# Side-chain swaps in a minibinder against a Dietzia lipoprotein

The binder covers a surface made mostly of loops on an LppP/LprE family lipoprotein from Dietzia. One loop is rich in glycine, another offers polar side chains and backbone groups, and a patch of hydrophobic residues lies nearby. All structures and binding effects described here come from computation, not experiment.

Target sequence: MTESAEAGSESSAASTSTSEPAPEPTPTECSPSSVPVATDAAGIAPPLPGASWSVWQTDNLCGPLGYAELATTGGTGSSPTQLLLYNEGEFLGTGIRCNALGQVTGSTEDSVSVQYRWPVGNDSNANMSGRADVMFRWNGSSVDMIGSLPLEKFGAGC

Starting binder, 85 residues: MKILLKEKLNNVIKRIVDKDEDELYAILEANIYFEKYDIDFYDGDEVIDSIIITKEEFEEIKDYILKNFKIDKDKYFIDYFYFKI

In silico complex, binder last:
């Protein structure tokens, strides 16, 4: 029996119902609102002891490389940030392991460009002059970071 | 050492108050991630001066600032807070 006879012209149902036992889940279409960014942010290391992340911006969460940009709740412009990365709605981890001072400067369907900053010499926390630009790019199975970061200048945990 | 830092703080405040009238505040911040401790002085959104301090000086001046300045209670956190000039 085929239910799937042309009767499924409305077809919404369509598909295919025949069968089997504990069914494997049907693929769920990704929508940006279904990606649990806040949950993922709460699961990574906090920006500082006793502090939490706020989601500042997201983009392309269901594409080849999406992101969520995190800022320290209640922080200053020099408080830690982090970047969550996604492939088709699946959380991949952070851009770099340590918390840092990064800002997304651009993105494409499969890449996210970030400028990281740090203090040099007598820079104050409000006026950091160190910078480096990197790009995170989806390679089909994982994320590459193009460019390099002077992690020794980023402080503890890097 | 504490006497010199208090004098430096008050001298900076006196100088910037003489030049500006409104919207002056400062942030005492311990950036433990970069191991940078400072006081940054603002007029609105613009940083107009800074005092770089050590971690030890941060702990000393924090008590002084909490006792002698008006603190923005909505912007008080464990590693920084705003105070009015």
């Amino acid at each position: 029996m085929t239910e799937s006879a042309e009767a499924g012209s409305e077809s919404s149902a369509a598909s295919t119902s025949t069968s089997e036992p504990a069914p494997e889940p049907t693929p769920t279409e990704c929508s940006p609102s279904s990606v649990p960014v806040a949950t993922d942010a709460a699961g990574i290391a906090p920006p500082l002891p006793g502090a939490s992340w706020s989601v500042w911006q997201t983009d392309n969460l269901c594409g080849p490389l999406g992101y969520a940009e995190l800022a320290t709740t209640g922080g200053t412009g020099s408080s830690p940030t982090q970047l969550l990365l996604y492939n088709e709605g699946e959380f991949l981890g952070t851009g770099i392991r340590c918390n840092a001072l990064g800002q997304v400067t651009g993105s494409t369907e499969d890449s996210v460009s970030v400028q990281y900053r740090w203090p040099v010499g007598n820079d104050s926390n409000a006026n950091m002059s160190g910078r480096a630009d990197v790009m995170f790019r989806w390679n089909g199975s994982s994320v590459d970071m193009i460019g390099s970061l002077p992690l020794e200048k980023f402080g503890a945990g890097c | 050492m504490k006497i010199l830092l208090k004098e430096k703080l008050n001298n900076v405040i006196k100088r910037i108050v003489d030049k500006d009238e409104d919207e002056l505040y400062a942030i005492l911040e311990a950036n433990i991630y970069f191991e940078k401790y400072d006081i940054d002085f603002y007029d609105g959104d613009e940083v107009i001066d800074s005092i770089i301090i050590t971690k030890e000086e941060f702990e000393e001046i924090k008590d002084y600032i909490l006792k002698n300045f008006k603190i923005d209670k909505d912007k008080y956190f464990i590693d920084y807070f705003y105070f009015k000039i």

Every swap is in the binder. Each mutant is made from the running best and compared with it, beginning with the starting design.

## Y80H

Binder Y80, on strand 4, lies against target G74, G75 and T76 and hydrogen-bonds to both glycine backbones. What happens with the smaller histidine ring?

Result: Predicted affinity is about the same, and the starting design stays. H80 keeps the G74 bond but not the G75 bond, while binder I27 picks up target T76. The gain may offset the loss.

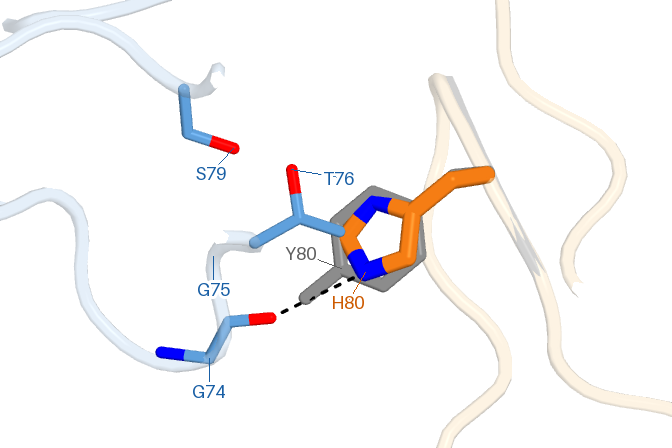
Y80H beside target G74, G75 and T76, with the old side chain gray, the new one orange and target residues blue. The close-ups each come from a single predicted structure, whose polar contacts are dashed; the text counts only contacts that most of the models share.

## E29D

Binder E29, on strand 1, hydrogen-bonds to target T76 and S78 and touches T76 and N125. What does shortening it by one carbon do?

Result: Predicted affinity falls. D29 keeps both hydrogen bonds but no longer rests on T76, and binder Y33 loses its backbone bond to target A156. Shorter reach may be a handicap in this design.

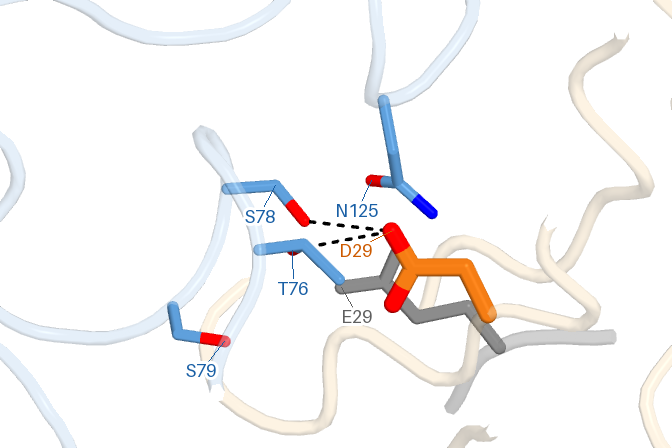
E29D with target T76, S78 and N125.

## Y33M/E35D

Binder loop residue Y33 touches target N99 and A100 and hydrogen-bonds to the backbones of N99 and A156. E35, on strand 2, has no steady target contact. How do methionine and aspartate fare in their places?

Result: Predicted affinity rises, making this the running best. M33 gives up those bonds and settles against target P80 and A100, while D35 makes no lasting contact. A flexible nonpolar chain may suit that spot, but neither swap is tested alone.

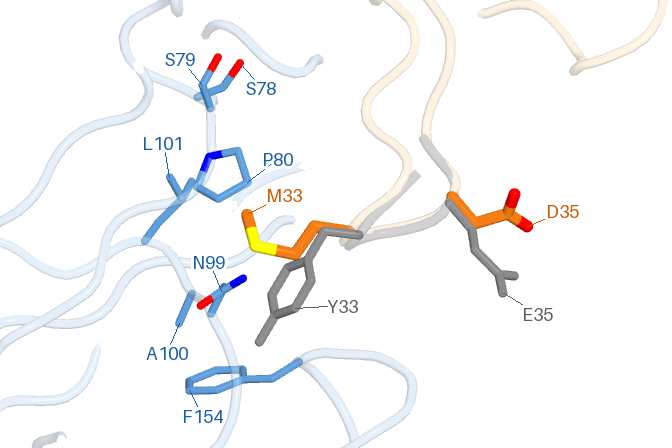
Y33M/E35D near target P80, N99 and A100.

## F77Y/Y80F

Binder loop residue F77 touches target A51, T72 and G74, and Y80 bonds to the G74 backbone. What if the first ring gains a hydroxyl and the second loses one?

Result: Predicted affinity hardly moves, so neither swap is kept. Y77 has no steady contact, and F80 lies on target G74, G75 and T76 without a hydrogen bond. The lost contacts seem dispensable here.

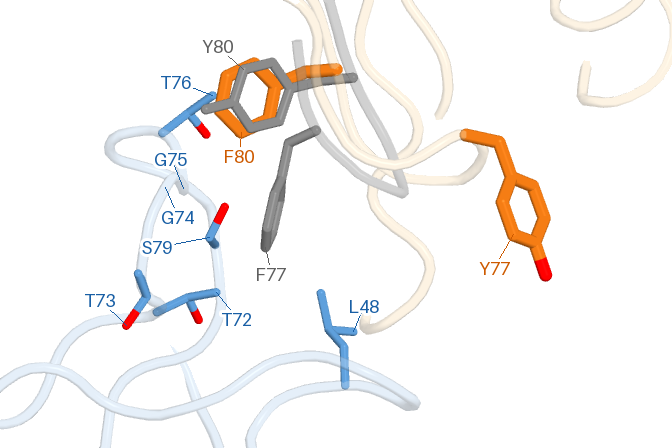
F77Y/Y80F around target T72, G74, G75 and T76.

## E21K/I52P

Binder E21 sits in a loop with no lasting target contact, and I52, on strand 3, touches target S124. What follows from a charge reversal and a proline?

Result: The mutant's predicted affinity falls. Neither new residue holds a contact, and binder D40 trades its bond to target S124 for one to the A126 backbone. Proline lacks a backbone NH and may distort the strand, though E21K could contribute.

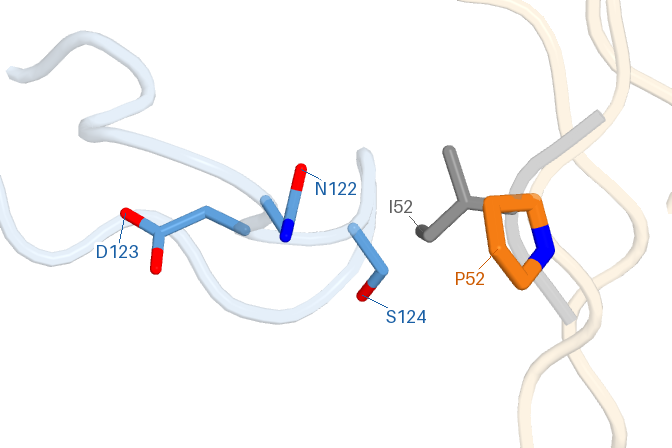
I52P beside target N122, D123 and S124.

## K36Y

Binder K36, on strand 2, rests on target P119, hydrogen-bonds to the backbones of G121 and D123, and bonds to N125 through its own backbone. How does tyrosine compare?

Result: Predicted affinity falls sharply. Y36 touches target P119, D123 and S124, but of the three bonds only that to D123 survives. Lysine's flexible chain and amino group probably reach several backbone carbonyls in a way a rigid ring cannot.

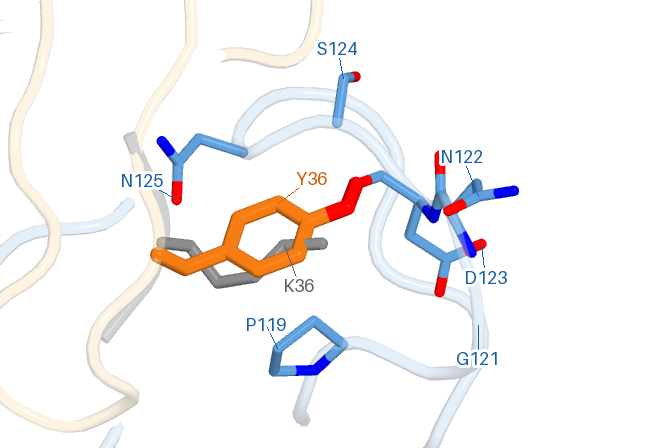
K36Y with target P119, G121, D123 and N125.

## N31V

Binder N31, on strand 1, hydrogen-bonds to target N125 and the S78 backbone, bridging two loops. What is the effect of valine, which favors strands?

Result: There is a large fall in predicted affinity, and no binding arrangement can be modelled with confidence. Valine's side chain cannot form hydrogen bonds, so losing the bridge is a plausible cause.

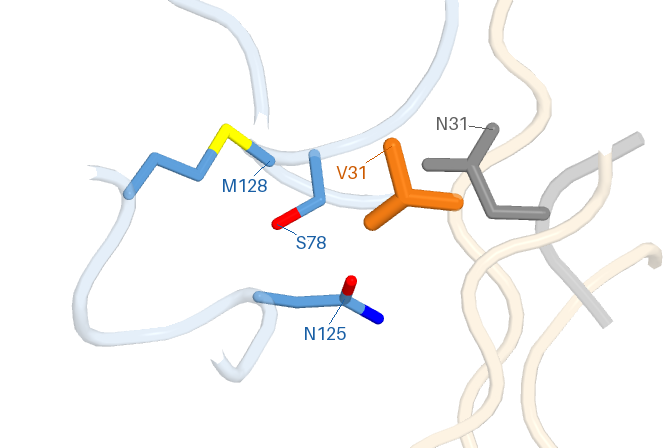
N31V with target S78, N125 and M128.

## F34T

Binder loop residue F34 nestles among target L101, W118, P119 and M128. What does a small polar residue do there?

Result: Predicted affinity falls. T34 retains only P119 and adds a hydrogen bond to target N125. That bond apparently cannot repay the lost hydrophobic contact.

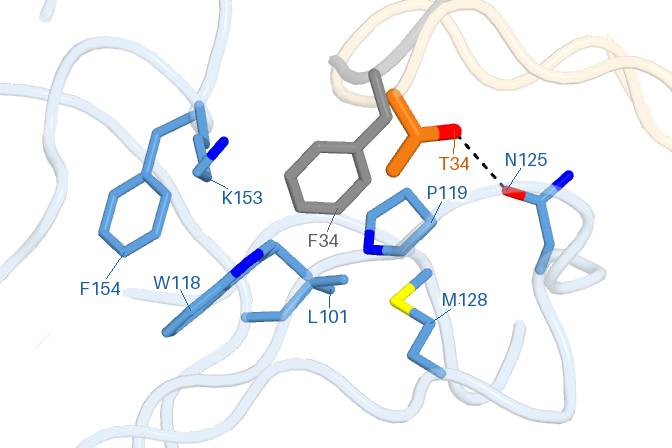
F34T among target L101, W118, P119, N125 and M128.

## D38S

Binder D38, on strand 2, touches target S124 and N125 and hydrogen-bonds to both the side chain and backbone of N125. How does serine perform?

Result: With predicted affinity rising, D38S joins the running best. S38 keeps both bonds, while binder E29 and K36 gain contacts with target N125. A small neutral hydroxyl may leave its neighbors more room and avoid the cost of burying a charge.

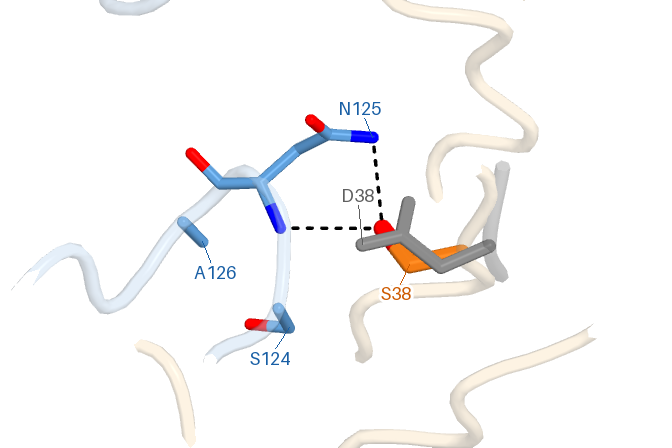
D38S beside target S124, N125 and A126.

## V47N

Binder V47, on strand 3, touches target A126. What changes with an amide?

Result: Predicted affinity holds level, and valine stays. N47 still touches A126 and adds a hydrogen bond to target N127. That bond may be worth little more than the bonds to water it replaces.

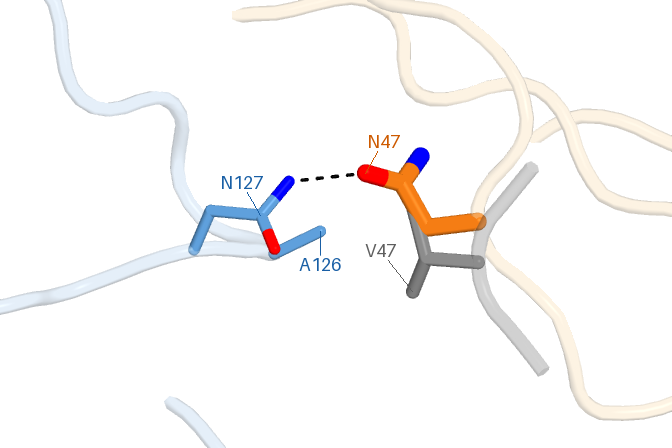
V47N next to target A126 and N127.

## E29K

Binder E29 bonds to target T76 and S78 and, through its backbone, to N125. What does reversing its charge do?

Result: Predicted affinity is essentially unchanged, so the swap is set aside. K29 bonds to target T76, S78 and S79, though the backbone bond goes. Hydroxyls can both donate and accept hydrogen bonds, which may explain why either charge serves.

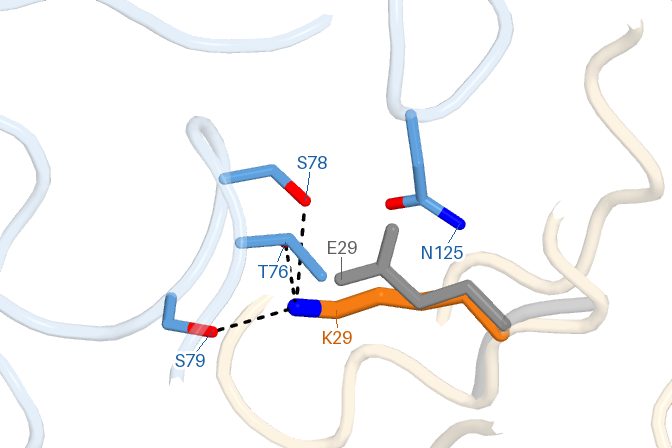
E29K with target T76, S78, S79 and N125.

## N31L/Y80F

Binder N31 bonds to target S78 and N125, and Y80 to the G74 backbone. What if both become nonpolar?

Result: Predicted affinity falls steeply. L31 touches S78 and N125 without bonding, F80 keeps only target T76, and binder K36 loses its backbone bond to N125. N31L is the likelier cause, since Y80F was tolerated in another pair and valine at 31 was also costly.

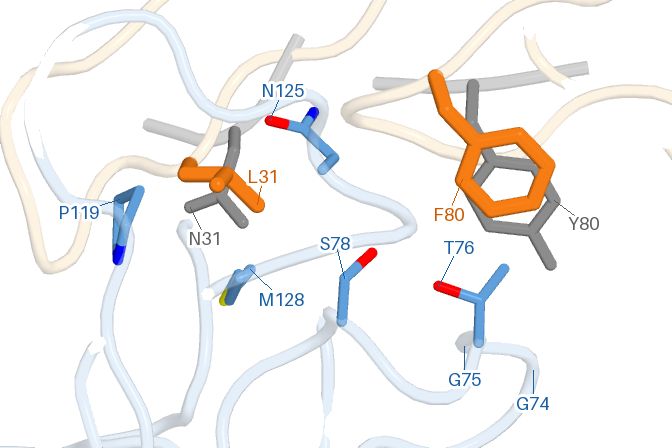
N31L/Y80F with target G74, T76, S78 and N125.

## F34W

In the running best, binder F34 touches target L101, W118, P119, M128 and F154. How does a larger ring system fare?

Result: Tryptophan brings a fall in predicted affinity. It keeps most of these partners and bonds to the backbone of target K153, but loses F154, and binder K36 stops resting against target N125. The site seems better sized for phenylalanine.

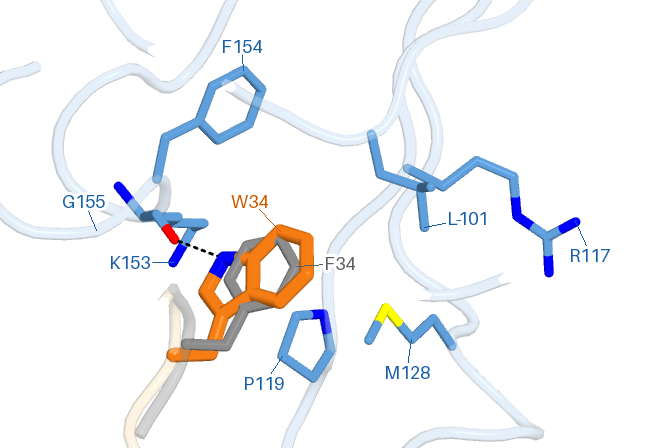
F34W among target L101, P119, M128, K153 and F154.

## E29Q

Binder E29 holds target T76, S78 and N125. What happens with a neutral side chain of the same length?

Result: Predicted affinity stays about where it was, and E29 remains. Q29 reproduces all of glutamate's contacts. Together with the lysine mutant, this suggests that hydrogen bonding matters more here than charge.

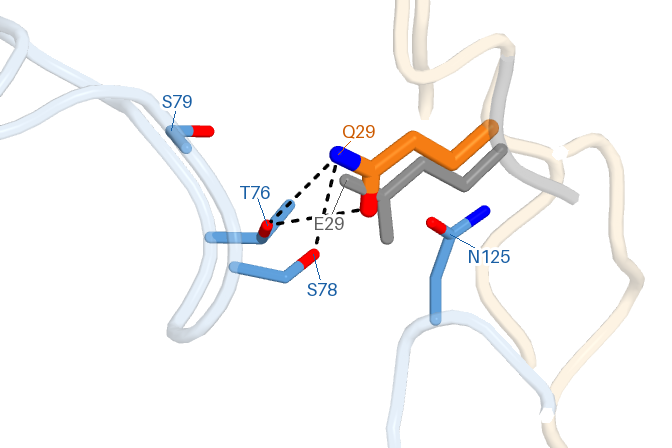
E29Q with target T76, S78 and N125.

## F34H/V47M

Binder F34 occupies the hydrophobic patch around target L101, W118 and M128, and V47 touches target A126. What do histidine and methionine bring?

Result: Predicted affinity falls a long way. H34 bonds to the backbone of target K153 but loses L101 and M128, M47 only grazes the target, and binder N31 loses its bond to target S78. A polar ring probably suits the patch poorly, although V47M may share the blame.

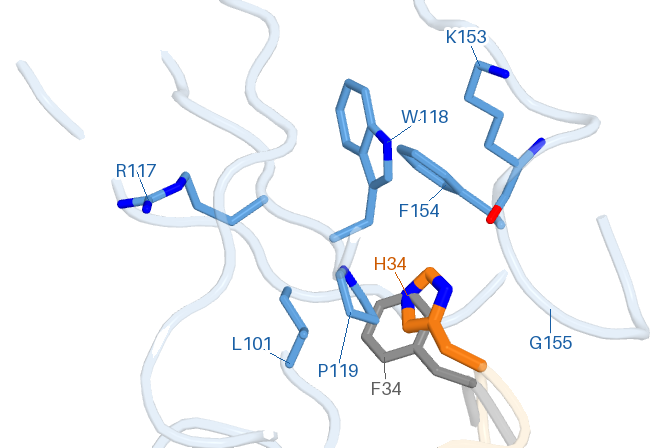
F34H among target L101, W118, P119, K153 and F154.

## E29D/I52V

Binder E29 bonds to target T76, S78 and N125, while I52 touches target N122 and S124. What comes of trimming a carbon from each?

Result: No clear change in predicted affinity appears, and neither swap is kept. D29 loses T76 and V52 loses N122, while binder M33 gains target N99 and L101. E29D alone was unfavorable earlier, so its cost seems to depend on the surrounding design. The contacts do not settle why.

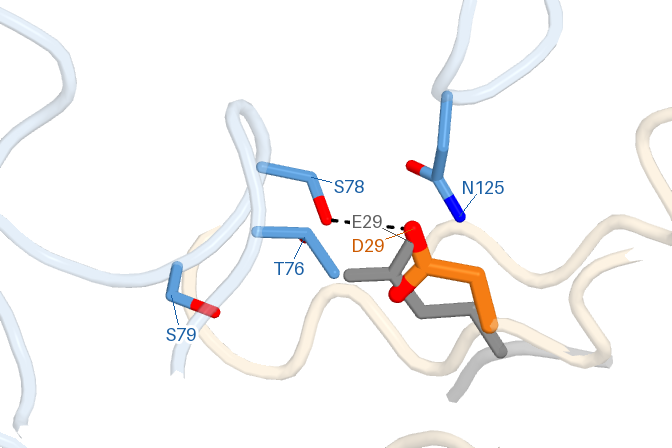
E29D beside target T76, S78 and N125.

## Y80H with Y33M/E35D/D38S

Binder Y80 now touches target G74, G75 and T76 and bonds to the G74 backbone alone. How does histidine fare in this setting?

Result: Predicted affinity rises, and the mutant becomes the running best. H80 keeps the G74 bond and lies on G75 and T76, while binder F77 gains contact with G74. The swap made no difference at first, perhaps because it then cost a bond to G75 that tyrosine has since lost.

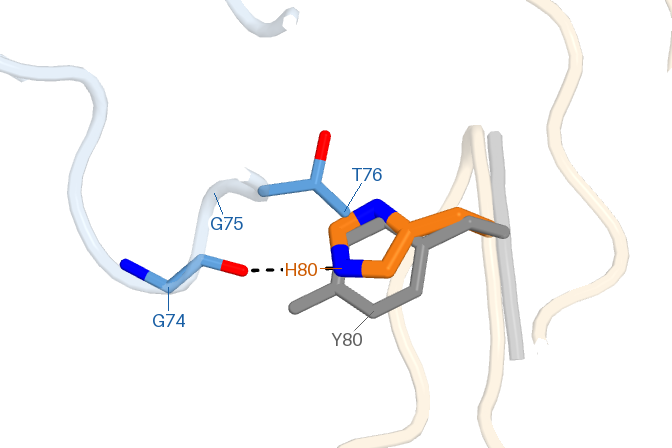
Y80H against target G74, G75 and T76.

## E29I/H80F

Binder E29 bonds to target T76, S78 and N125, and H80 to the G74 backbone. What do two hydrophobic replacements do?

Result: The fall in predicted affinity is large. I29 only touches N125, and F80 shifts to target L48, S79 and P80 as the binder sits differently. Removing both polar links probably releases the glycine-rich loop, but the two effects cannot be separated.

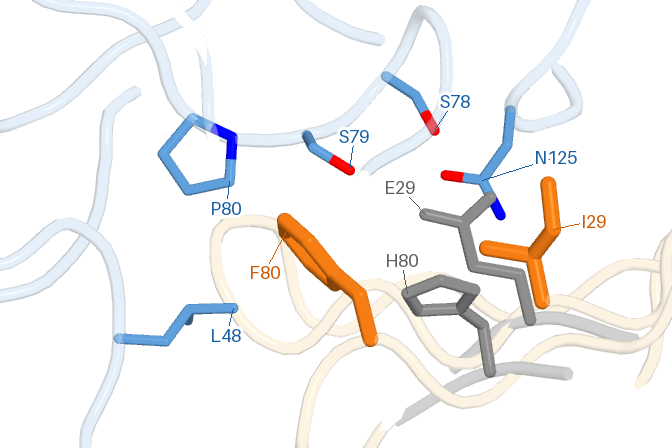
E29I/H80F near target L48, S78, S79, P80 and N125, with the old binder laid onto the new pose.

## What this target wants from a binder

The best design overall is Y33M/E35D/D38S/Y80H. Its predicted affinity is far above that of the start, and its interface is modelled with confidence.

Final sequence: MKILLKEKLNNVIKRIVDKDEDELYAILEANIMFDKYSIDFYDGDEVIDSIIITKEEFEEIKDYILKNFKIDKDKYFIDHFYFKI

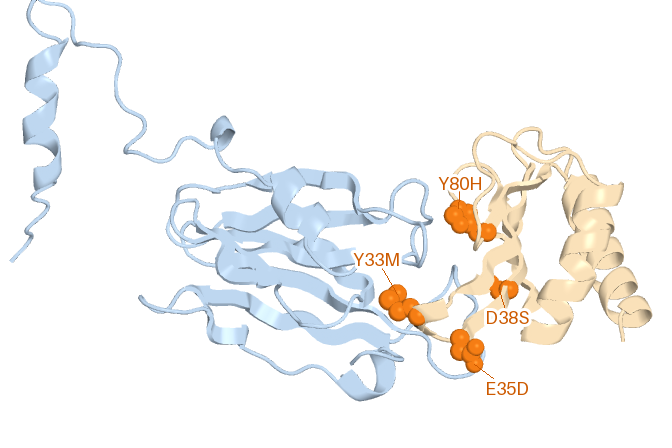
The whole final complex, with the target pale blue, the binder pale orange and side chains that differ from the start as orange spheres.

The predictions favor a hydrophobic anchor beside a network of hydrogen bonds. Binder F34 is the anchor, fitting among target L101, W118, P119, M128 and F154. Binder N31 supplies an amide bridging target S78 and N125, and K36 a long amine that reaches the backbones of target G121 and D123. At binder position 38, small neutral serine is preferred to aspartate against target N125.

Along the target's glycine-rich loop, the predictions favor histidine at binder position 80 once the other swaps are present, and a polar side chain of either charge or none at 29, where aspartate is less dependable. Methionine at binder position 33 is favored together with D35, and position 47 accepts valine or asparagine.

The changes to avoid in the binder are nonpolar residues at 31, tyrosine at 36, and smaller, larger or more polar replacements for F34. On the evidence of paired swaps, proline at 52 and hydrophobic residues at both 29 and 80 also look unfavorable. An extra hydrogen bond, as at 34 or 47, does not by itself raise predicted affinity.